Scientist: How does a binder grip a site that mixes a β-strand edge, hydrophobic side chains and scattered charges? The target is the halobacterial output domain-containing protein from Halomicrobium zhouii, and the binder is a nanobody, each numbered sequentially rather than by an antibody scheme.

Target: MLHTQPMERPVDRVLAAVAAAEETDLLSLQPPLGDVVDADALNALVSGSQDRAGADVTVQFTYRGHDVTVGPDGDVELQ

Starting nanobody: QVQLQESGGGLVQAGGSLRLSCAASGSTSRIYLMGWYRQAPGKQRELVAHSAKNGMLIYADSVKGRFTISRDNAKNTVYLQMNSLKPEDTAVYYCNAVERFSRDDEEDYWGQGTQVTVSS

A model of the two together, with the target as the first chain:
């Protein structure tokens, strides 16, 4: 297993989770996640949800055939 | 200019369901988020759900699993299916649309609001 720095951003956690589920290299994932979701918005919504939304939020989308859920603490679930 | 028209609010018993609709008209080509906020008396307005043009969905954690947002892009209409309603869901529900002109240039549009009241 590669030793990597802790995943800090929701976007990085999504990519890591999908790469792990598919047993492939993170950098080979296509299409880029930014083609499917607004990566800056995803990072900002999860990180700053209390200020803009007035509530904790969960974000859902489909990427590479996985149903991705990102919770208020940045935890990623795949289906 | 974007105009928003909500419908579907009302009075319902706890455990019941309601479906809200919001239709957007006018210059809608730059709308990237449509959805709902709510505000109860004495409380701050809070997000309920948004649907992005690209299919991303955003839910307040308090309504996840109970509320479902869907979007009909051909009609520029968003729907909020509210199931398993609780008295704490009582609020005025406002349709919201967010128009994006550039990454740092967004404009919000708001409906007039529709009352949802959940009795115990």
């Amino acid at each position: 297993m590669l030793h990597t720095q802790p995943m800090e951003r929701p976007v990085d956690r999504v990519l890591a989770a999908v790469a792990a589920a598919e047993e492939t290299d993170l950098l080979s994932l296509q299409p880029p996640l930014g083609d499917v979701v607004d990566a800056d918005a995803l990072n900002a919504l999860v990180s700053g949800s209390q200020d803009r939304a007035g509530a904790d939020v969960t974000v859902q989308f489909t990427y590479r055939g996985h149903d991705v859920t990102v919770g208020p603490d940045g935890d990623v679930e795949l289906q | 200019q974007v105009q928003l028209q909500e419908s579907g609010g009302g009075l319902v018993q706890a455990g019941g369901s309601l479906r809200l609709s919001c239709a957007a008209s006018g210059s809608t080509s730059r709308i990237y988020l449509m959805g709902w906020y709510r505000q109860a008396p004495g409380k701050q307005r809070e997000l309920v759900a948004h649907s992005a043009k690209n299919g991303m969905l955003i839910y307040a954690d308090s309504v996840k699993g109970r509320f479902t947002i869907s979007r009909d892009n051909a009609k520029n209409t968003v729907y909020l299916q509210m199931n398993s309603l609780k008295p704490e869901d009582t609020a005025v529900y406002y349709c919201n649309a967010v128009e994006r002109f550039s990454r740092d240039d967004e404009e919000d549009y708001w409906g007039q609001g529709t009352q949802v009241t959940v009795s115990s």

Colleague: The starting nanobody pairs its backbone, around CDR2, with the target's strand, while CDR3 forms salt bridges to target Asp38 and Arg52. Nothing here has been made or assayed; all structures and binding effects are computed.

Scientist: Each step alters the parent, the best design so far. Does the nanobody bind better with p.Ile58Tyr and p.Tyr59Leu in CDR2, plus p.Arg100Ala in CDR3?

Colleague: No, it is predicted to bind far worse. In the parent, Ile58 nestles against target Leu45, Val57 and Val59, Tyr59 pairs with target Thr58, and Arg100 bridges to target Asp38. The variant has no reliable pose. Tyrosine may overfill the hydrophobic patch, but blame cannot be assigned.

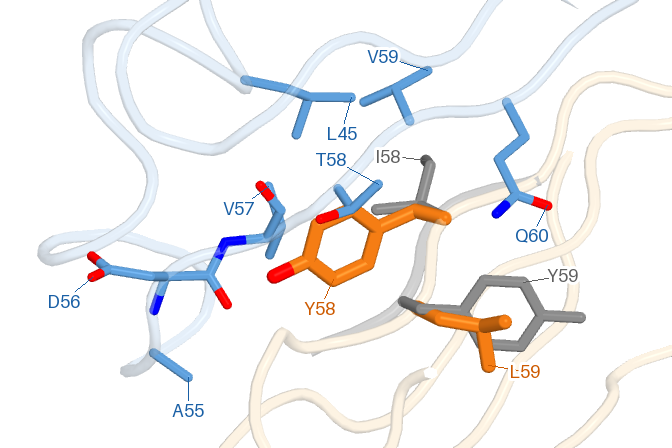
p.Ile58Tyr and p.Tyr59Leu overlaid on the parent's pose near target Leu45 and Ala55 through Gln60, with old side chains gray, new ones orange and target residues blue. These views use one predicted model apiece and draw its polar contacts as dashes; only those that persist from model to model count as bonds in the text.

Scientist: What's the verdict on p.Asn54Arg and p.Tyr59Arg in CDR2, with p.Arg100Tyr?

Colleague: Unfavorable: much weaker predicted binding. The parent's Asn54 hydrogen-bonds to the backbone of target Val36, and its Tyr59 ring rests on target Gln60. Long cations replace both, and Arg100's charge goes. With no trustworthy pose, the cause stays open.

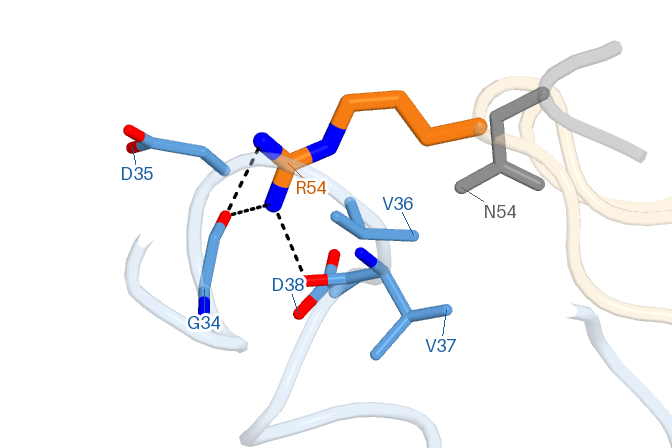
p.Asn54Arg beside target Gly34 through Asp38.

Scientist: True or false: p.Asn54Gly, p.Tyr59Phe and, in CDR3, p.Arg103Lys change binding very little.

Colleague: False; predicted binding improves, and this becomes the parent. Gly54 gives up the hydrogen bond to target Val36, but neighboring Lys53 now bonds to the backbone of target Gly34 and leans on target Val37. Glycine may let the loop settle differently, though no substitution is isolated. Phe59 keeps tyrosine's contacts, and Lys103 loses arginine's faint touch on target Asp40.

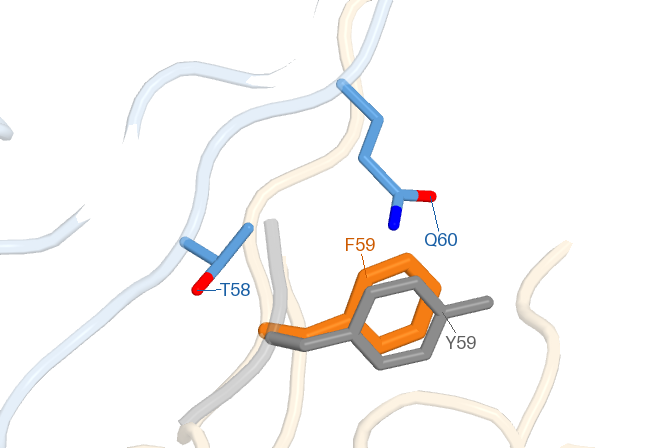
p.Tyr59Phe with target Thr58 and Gln60.

Scientist: Classify binding after p.Lys53Met and p.Leu57His in CDR2, with p.Arg100His: increased, decreased or unchanged?

Colleague: Decreased, in the prediction. Met53 loses lysine's hold on target Gly34 and Val37, and His100 loses the salt bridge to target Asp38. His57 keeps leucine's backbone bond to target Gln60, so the lost cations are the likelier cause.

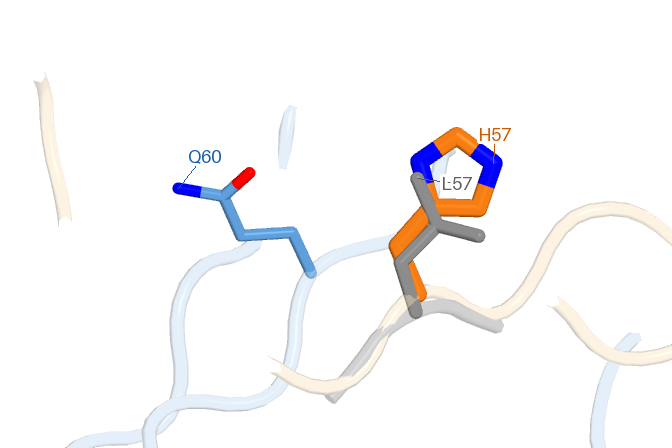
p.Leu57His next to target Gln60.

Scientist: Does p.Gly55Leu, in CDR2, compromise binding relative to the parent?

Colleague: Yes, it is predicted to. Both residues only graze target Gln60 and Phe61, so the contacts don't explain it. Perhaps leucine adds greasy bulk that finds nowhere to bury itself.

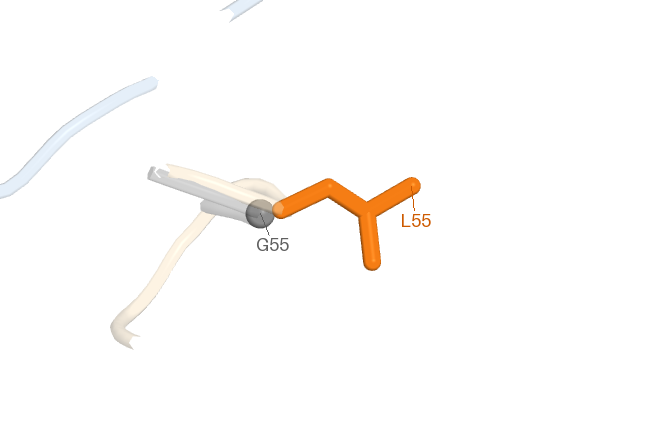
p.Gly55Leu, with no target residue near enough to draw.

Scientist: Is binding better with p.Gly55Asp and p.Phe59His?

Colleague: Yes, the prediction is better, and both carry forward. Asp55 still only skims the target, while His59 keeps the backbone bond to target Thr58 but leaves target Gln60. The binder's Val98 gains packing on target Arg52, and its Glu106 a salt bridge there. Meanwhile, framework Leu47 loses its backbone bond to target Ala53, and Met56 leaves target Val37. The substituted residues' own contacts don't explain the gain.

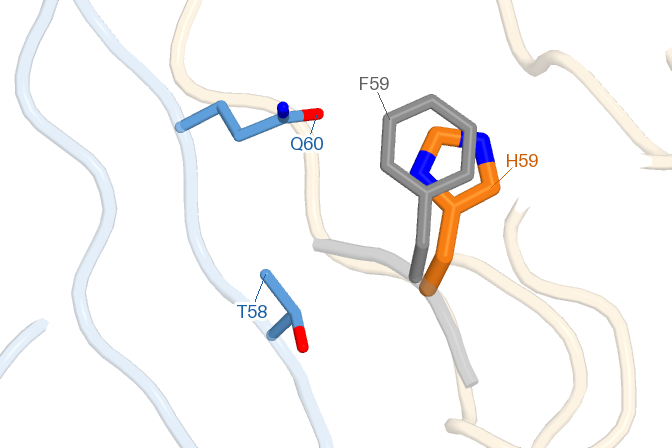
p.Phe59His alongside target Thr58 and Gln60.

Scientist: What's the verdict on p.Tyr32Asn, in CDR1?

Colleague: Favorable: stronger predicted binding, making this the parent. Tyr32 lies against target Ala41, whereas Asn32 hydrogen-bonds to target Asp38, a natural partner for an amide. Leu47 regains its bond to target Ala53, and the binder's Met56 and Asp61 reach target Asp38 and Pro72, respectively. Some contacts disappear, including Arg100's salt bridge, so that bridge appears dispensable here.

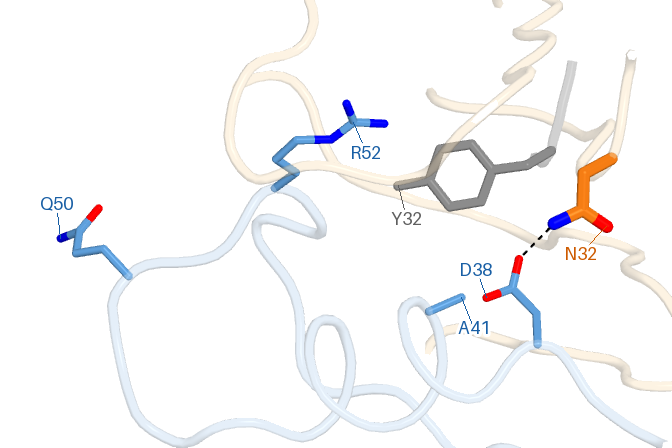
p.Tyr32Asn among target Asp38, Ala41, Gln50 and Arg52.

Scientist: True or false: p.Asp55His with p.Asp108Gly, in CDR3, makes little difference.

Colleague: False; modelled binding deteriorates. In this parent, Asp55 hydrogen-bonds to the backbone and side chain of target Thr62, which histidine fails to do. Gly108 forfeits the salt bridge to target Arg52, and framework Tyr37 and Leu47 let go of the target's Arg52–Ala53 loop. Either missing carboxylate could be responsible.

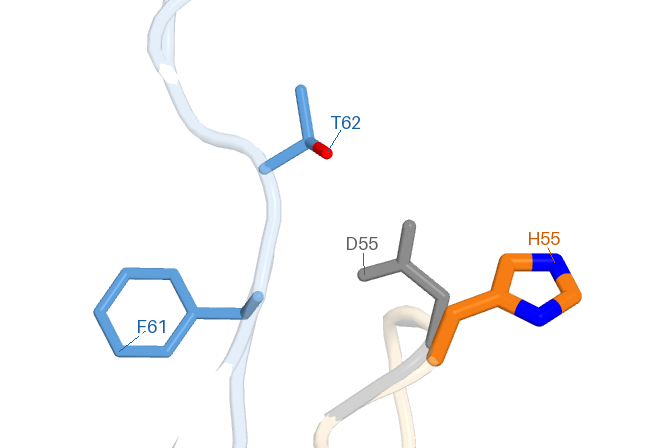
p.Asp55His near target Phe61 and Thr62.

Scientist: How would you classify p.Ala52Gly, in CDR2, with p.His59Phe?

Colleague: Predicted binding is essentially unchanged, so the parent stays. Gly52 loses only alanine's marginal contact with target Asp38, and Phe59 keeps the backbone bond to target Thr58. Asn32's hydrogen bond goes, perhaps offset by new packing, including the binder's Glu46 on target Ala55 and its Leu47 on target Leu45.

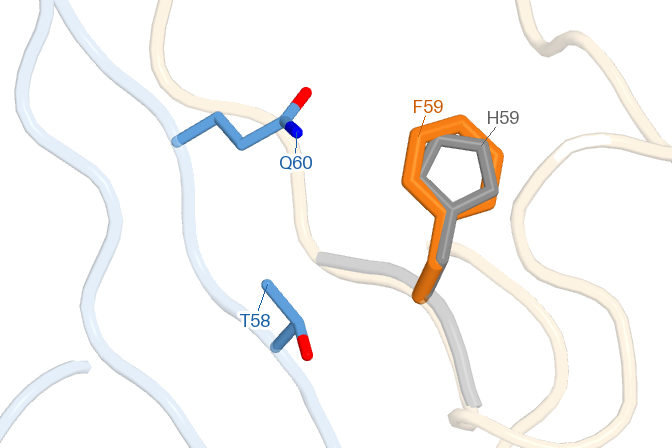
p.His59Phe beside target Thr58 and Gln60.

Scientist: Does p.His59Phe with p.Glu99Leu, in CDR3, compromise binding?

Colleague: No, it roughly matches the parent in the prediction. Neither residue at binder position 99 has a lasting target contact, and Phe59 preserves the strand pairing. Asn32's bond again disappears, and the binder's Met56 shifts from target Asp38 and Ala41 to target Phe61.

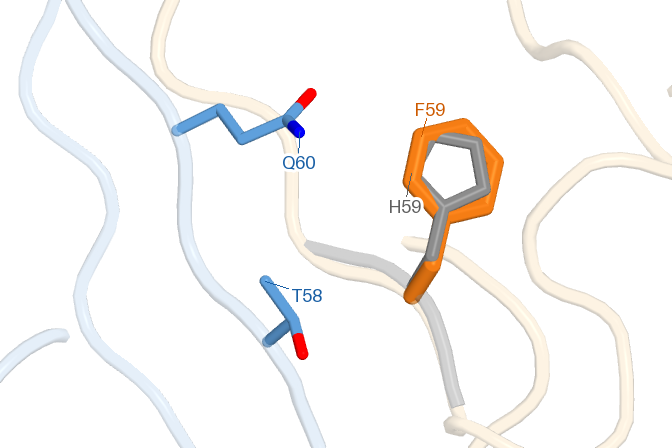
p.His59Phe with target Thr58 and Gln60, in the variant carrying p.Glu99Leu.

Scientist: Is binding better with p.Ser29Phe, in CDR1, and p.His59Phe?

Colleague: No, it is predicted to be about the same. Neither serine nor phenylalanine at binder position 29 engages the target, so the ring has no partner there. Phe59 still pairs with target Thr58, and Asn32's bond again gives way to packing elsewhere.

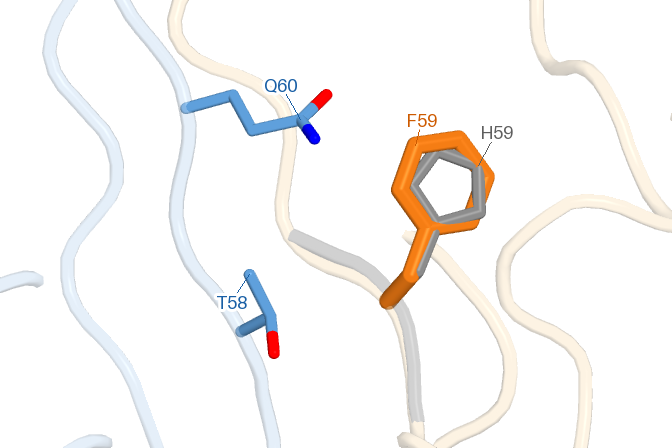
p.His59Phe with target Thr58 and Gln60, in the variant carrying p.Ser29Phe.

Scientist: And the verdict on p.Ser29Phe with p.Glu99Leu?

Colleague: Indifferent: no real predicted change. Both positions remain without steady contacts, though packing shifts a little at the binder's Leu47 and Met56. Hydrophobicity seems to earn nothing where it meets no target surface.

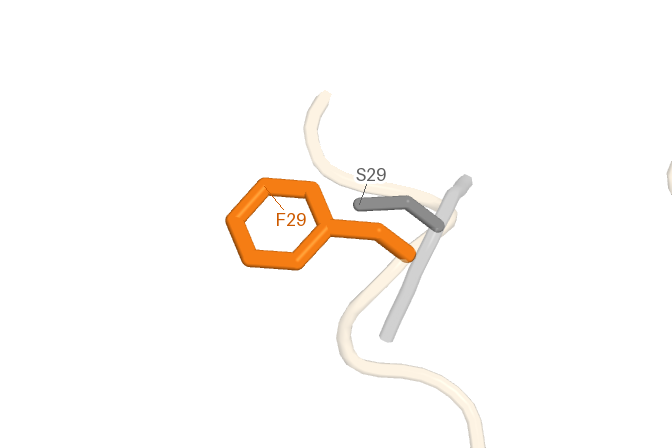
p.Ser29Phe, with no target residue within drawing range.

Scientist: True or false: p.Asp104Ser and p.Asp108Thr, both in CDR3, hardly alter binding.

Colleague: False; predicted binding weakens. Asp104 only brushes target Arg52, but Asp108 forms a salt bridge with it, and neither neutral replacement keeps contact. The binder's Phe101 also leaves target Ala41 and Arg52, and Leu47 loses its backbone bond, although Arg100's bridge returns. Both steps removing Asp108 fare worse, suggesting its charge matters, though neither tests it alone.

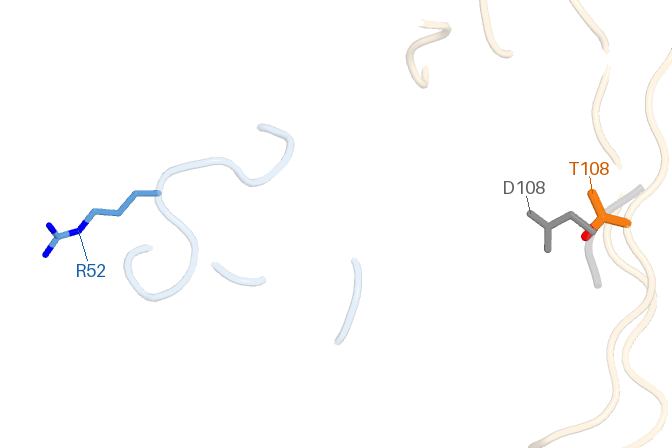
p.Asp108Thr facing target Arg52.

Scientist: Is binding increased, decreased or unchanged by p.Ile58Pro?

Colleague: Sharply decreased, by prediction, with no dependable pose. Ile58 covers target Leu45, Val57 and Val59 from within the paired strand. Proline probably both covers less and distorts that strand. This time the damage traces to binder position 58 alone.

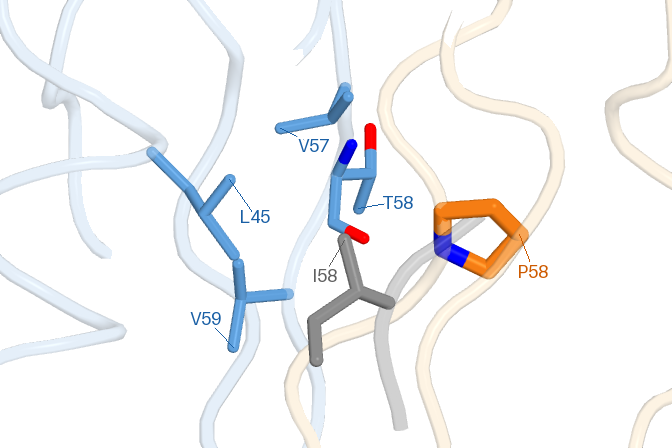
p.Ile58Pro overlaid on the parent's pose, with target Leu45, Val57, Thr58 and Val59.

Scientist: Does p.His59Phe by itself compromise binding?

Colleague: No, its predicted binding is about level with the parent's. The bond to target Thr58 uses the backbone, so either ring serves. Asn32's bond is lost while the binder's Glu46 and Met56 gain packing. This hints that Asp55 drove the earlier joint improvement with His59, although the background now differs.

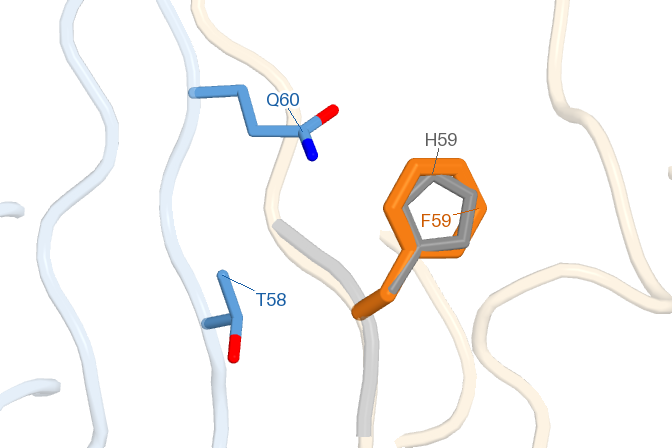
p.His59Phe as the sole substitution, near target Thr58 and Gln60.

Scientist: Does the nanobody bind better with p.Leu33Asn, in CDR1, and p.His59Tyr?

Colleague: No, about the same in the prediction. Asn33 trades leucine's packing on target Ala41 for a hydrogen bond to target Asp38, while Asn32 loses its own, so the bond seems merely to change hands. Tyr59 maintains the pairing with target Thr58.

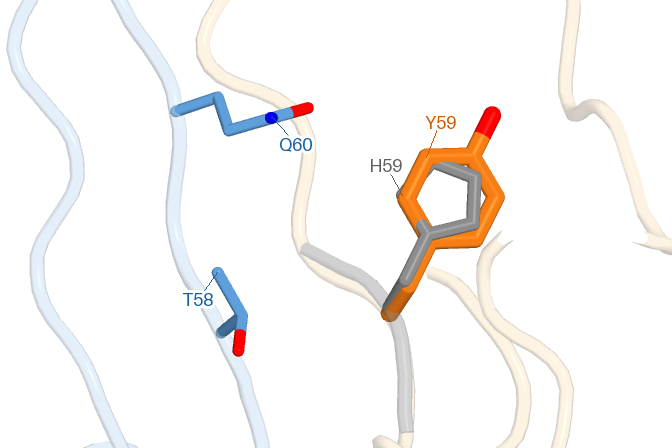
p.His59Tyr next to target Thr58 and Gln60.

Scientist: Which design comes out best overall?

Colleague: The parent that follows p.Tyr32Asn, also carrying p.Asn54Gly, p.Gly55Asp, p.Tyr59His and p.Arg103Lys relative to the start. It is predicted to bind far better than the starting nanobody, with a confidently modelled interface.

Final nanobody: QVQLQESGGGLVQAGGSLRLSCAASGSTSRINLMGWYRQAPGKQRELVAHSAKGDMLIHADSVKGRFTISRDNAKNTVYLQMNSLKPEDTAVYYCNAVERFSKDDEEDYWGQGTQVTVSS

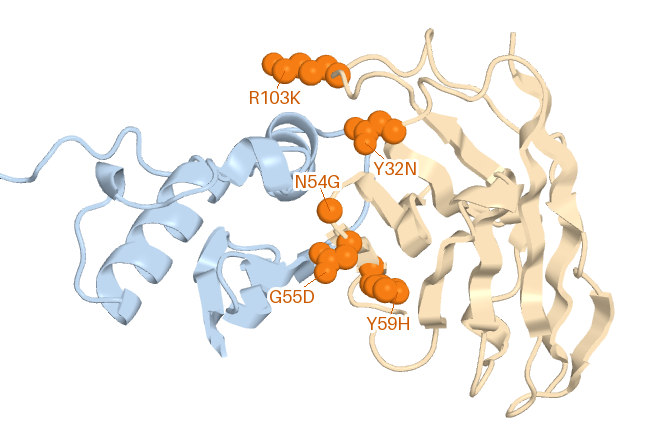
The final complex, with the target pale blue, the binder pale orange and side chains differing from the start as orange spheres.

Scientist: So what does this target want from a binder?

Colleague: The predictions favor an intact strand, with binder positions 57, 59 and 61 pairing with target Gln60, Thr58 and Asp56. Binder position 59 accepts histidine, phenylalanine or tyrosine. Hydrophobic Ile58, Met56 and Phe101 cover the target patch around Ala41, Leu45 and Val59.

Around that core, they favor a small amide at binder position 32 near target Asp38. With less certainty, they favor Lys53 reaching target Gly34, glycine at binder position 54, and carboxylates at binder positions 55 and 108 facing target Thr62 and Arg52.

They argue against proline, and possibly tyrosine, at binder position 58, leucine at 55, and stripping the acidic residues near target Arg52. Added hydrophobic bulk at binder positions 29 and 99 brings no predicted benefit.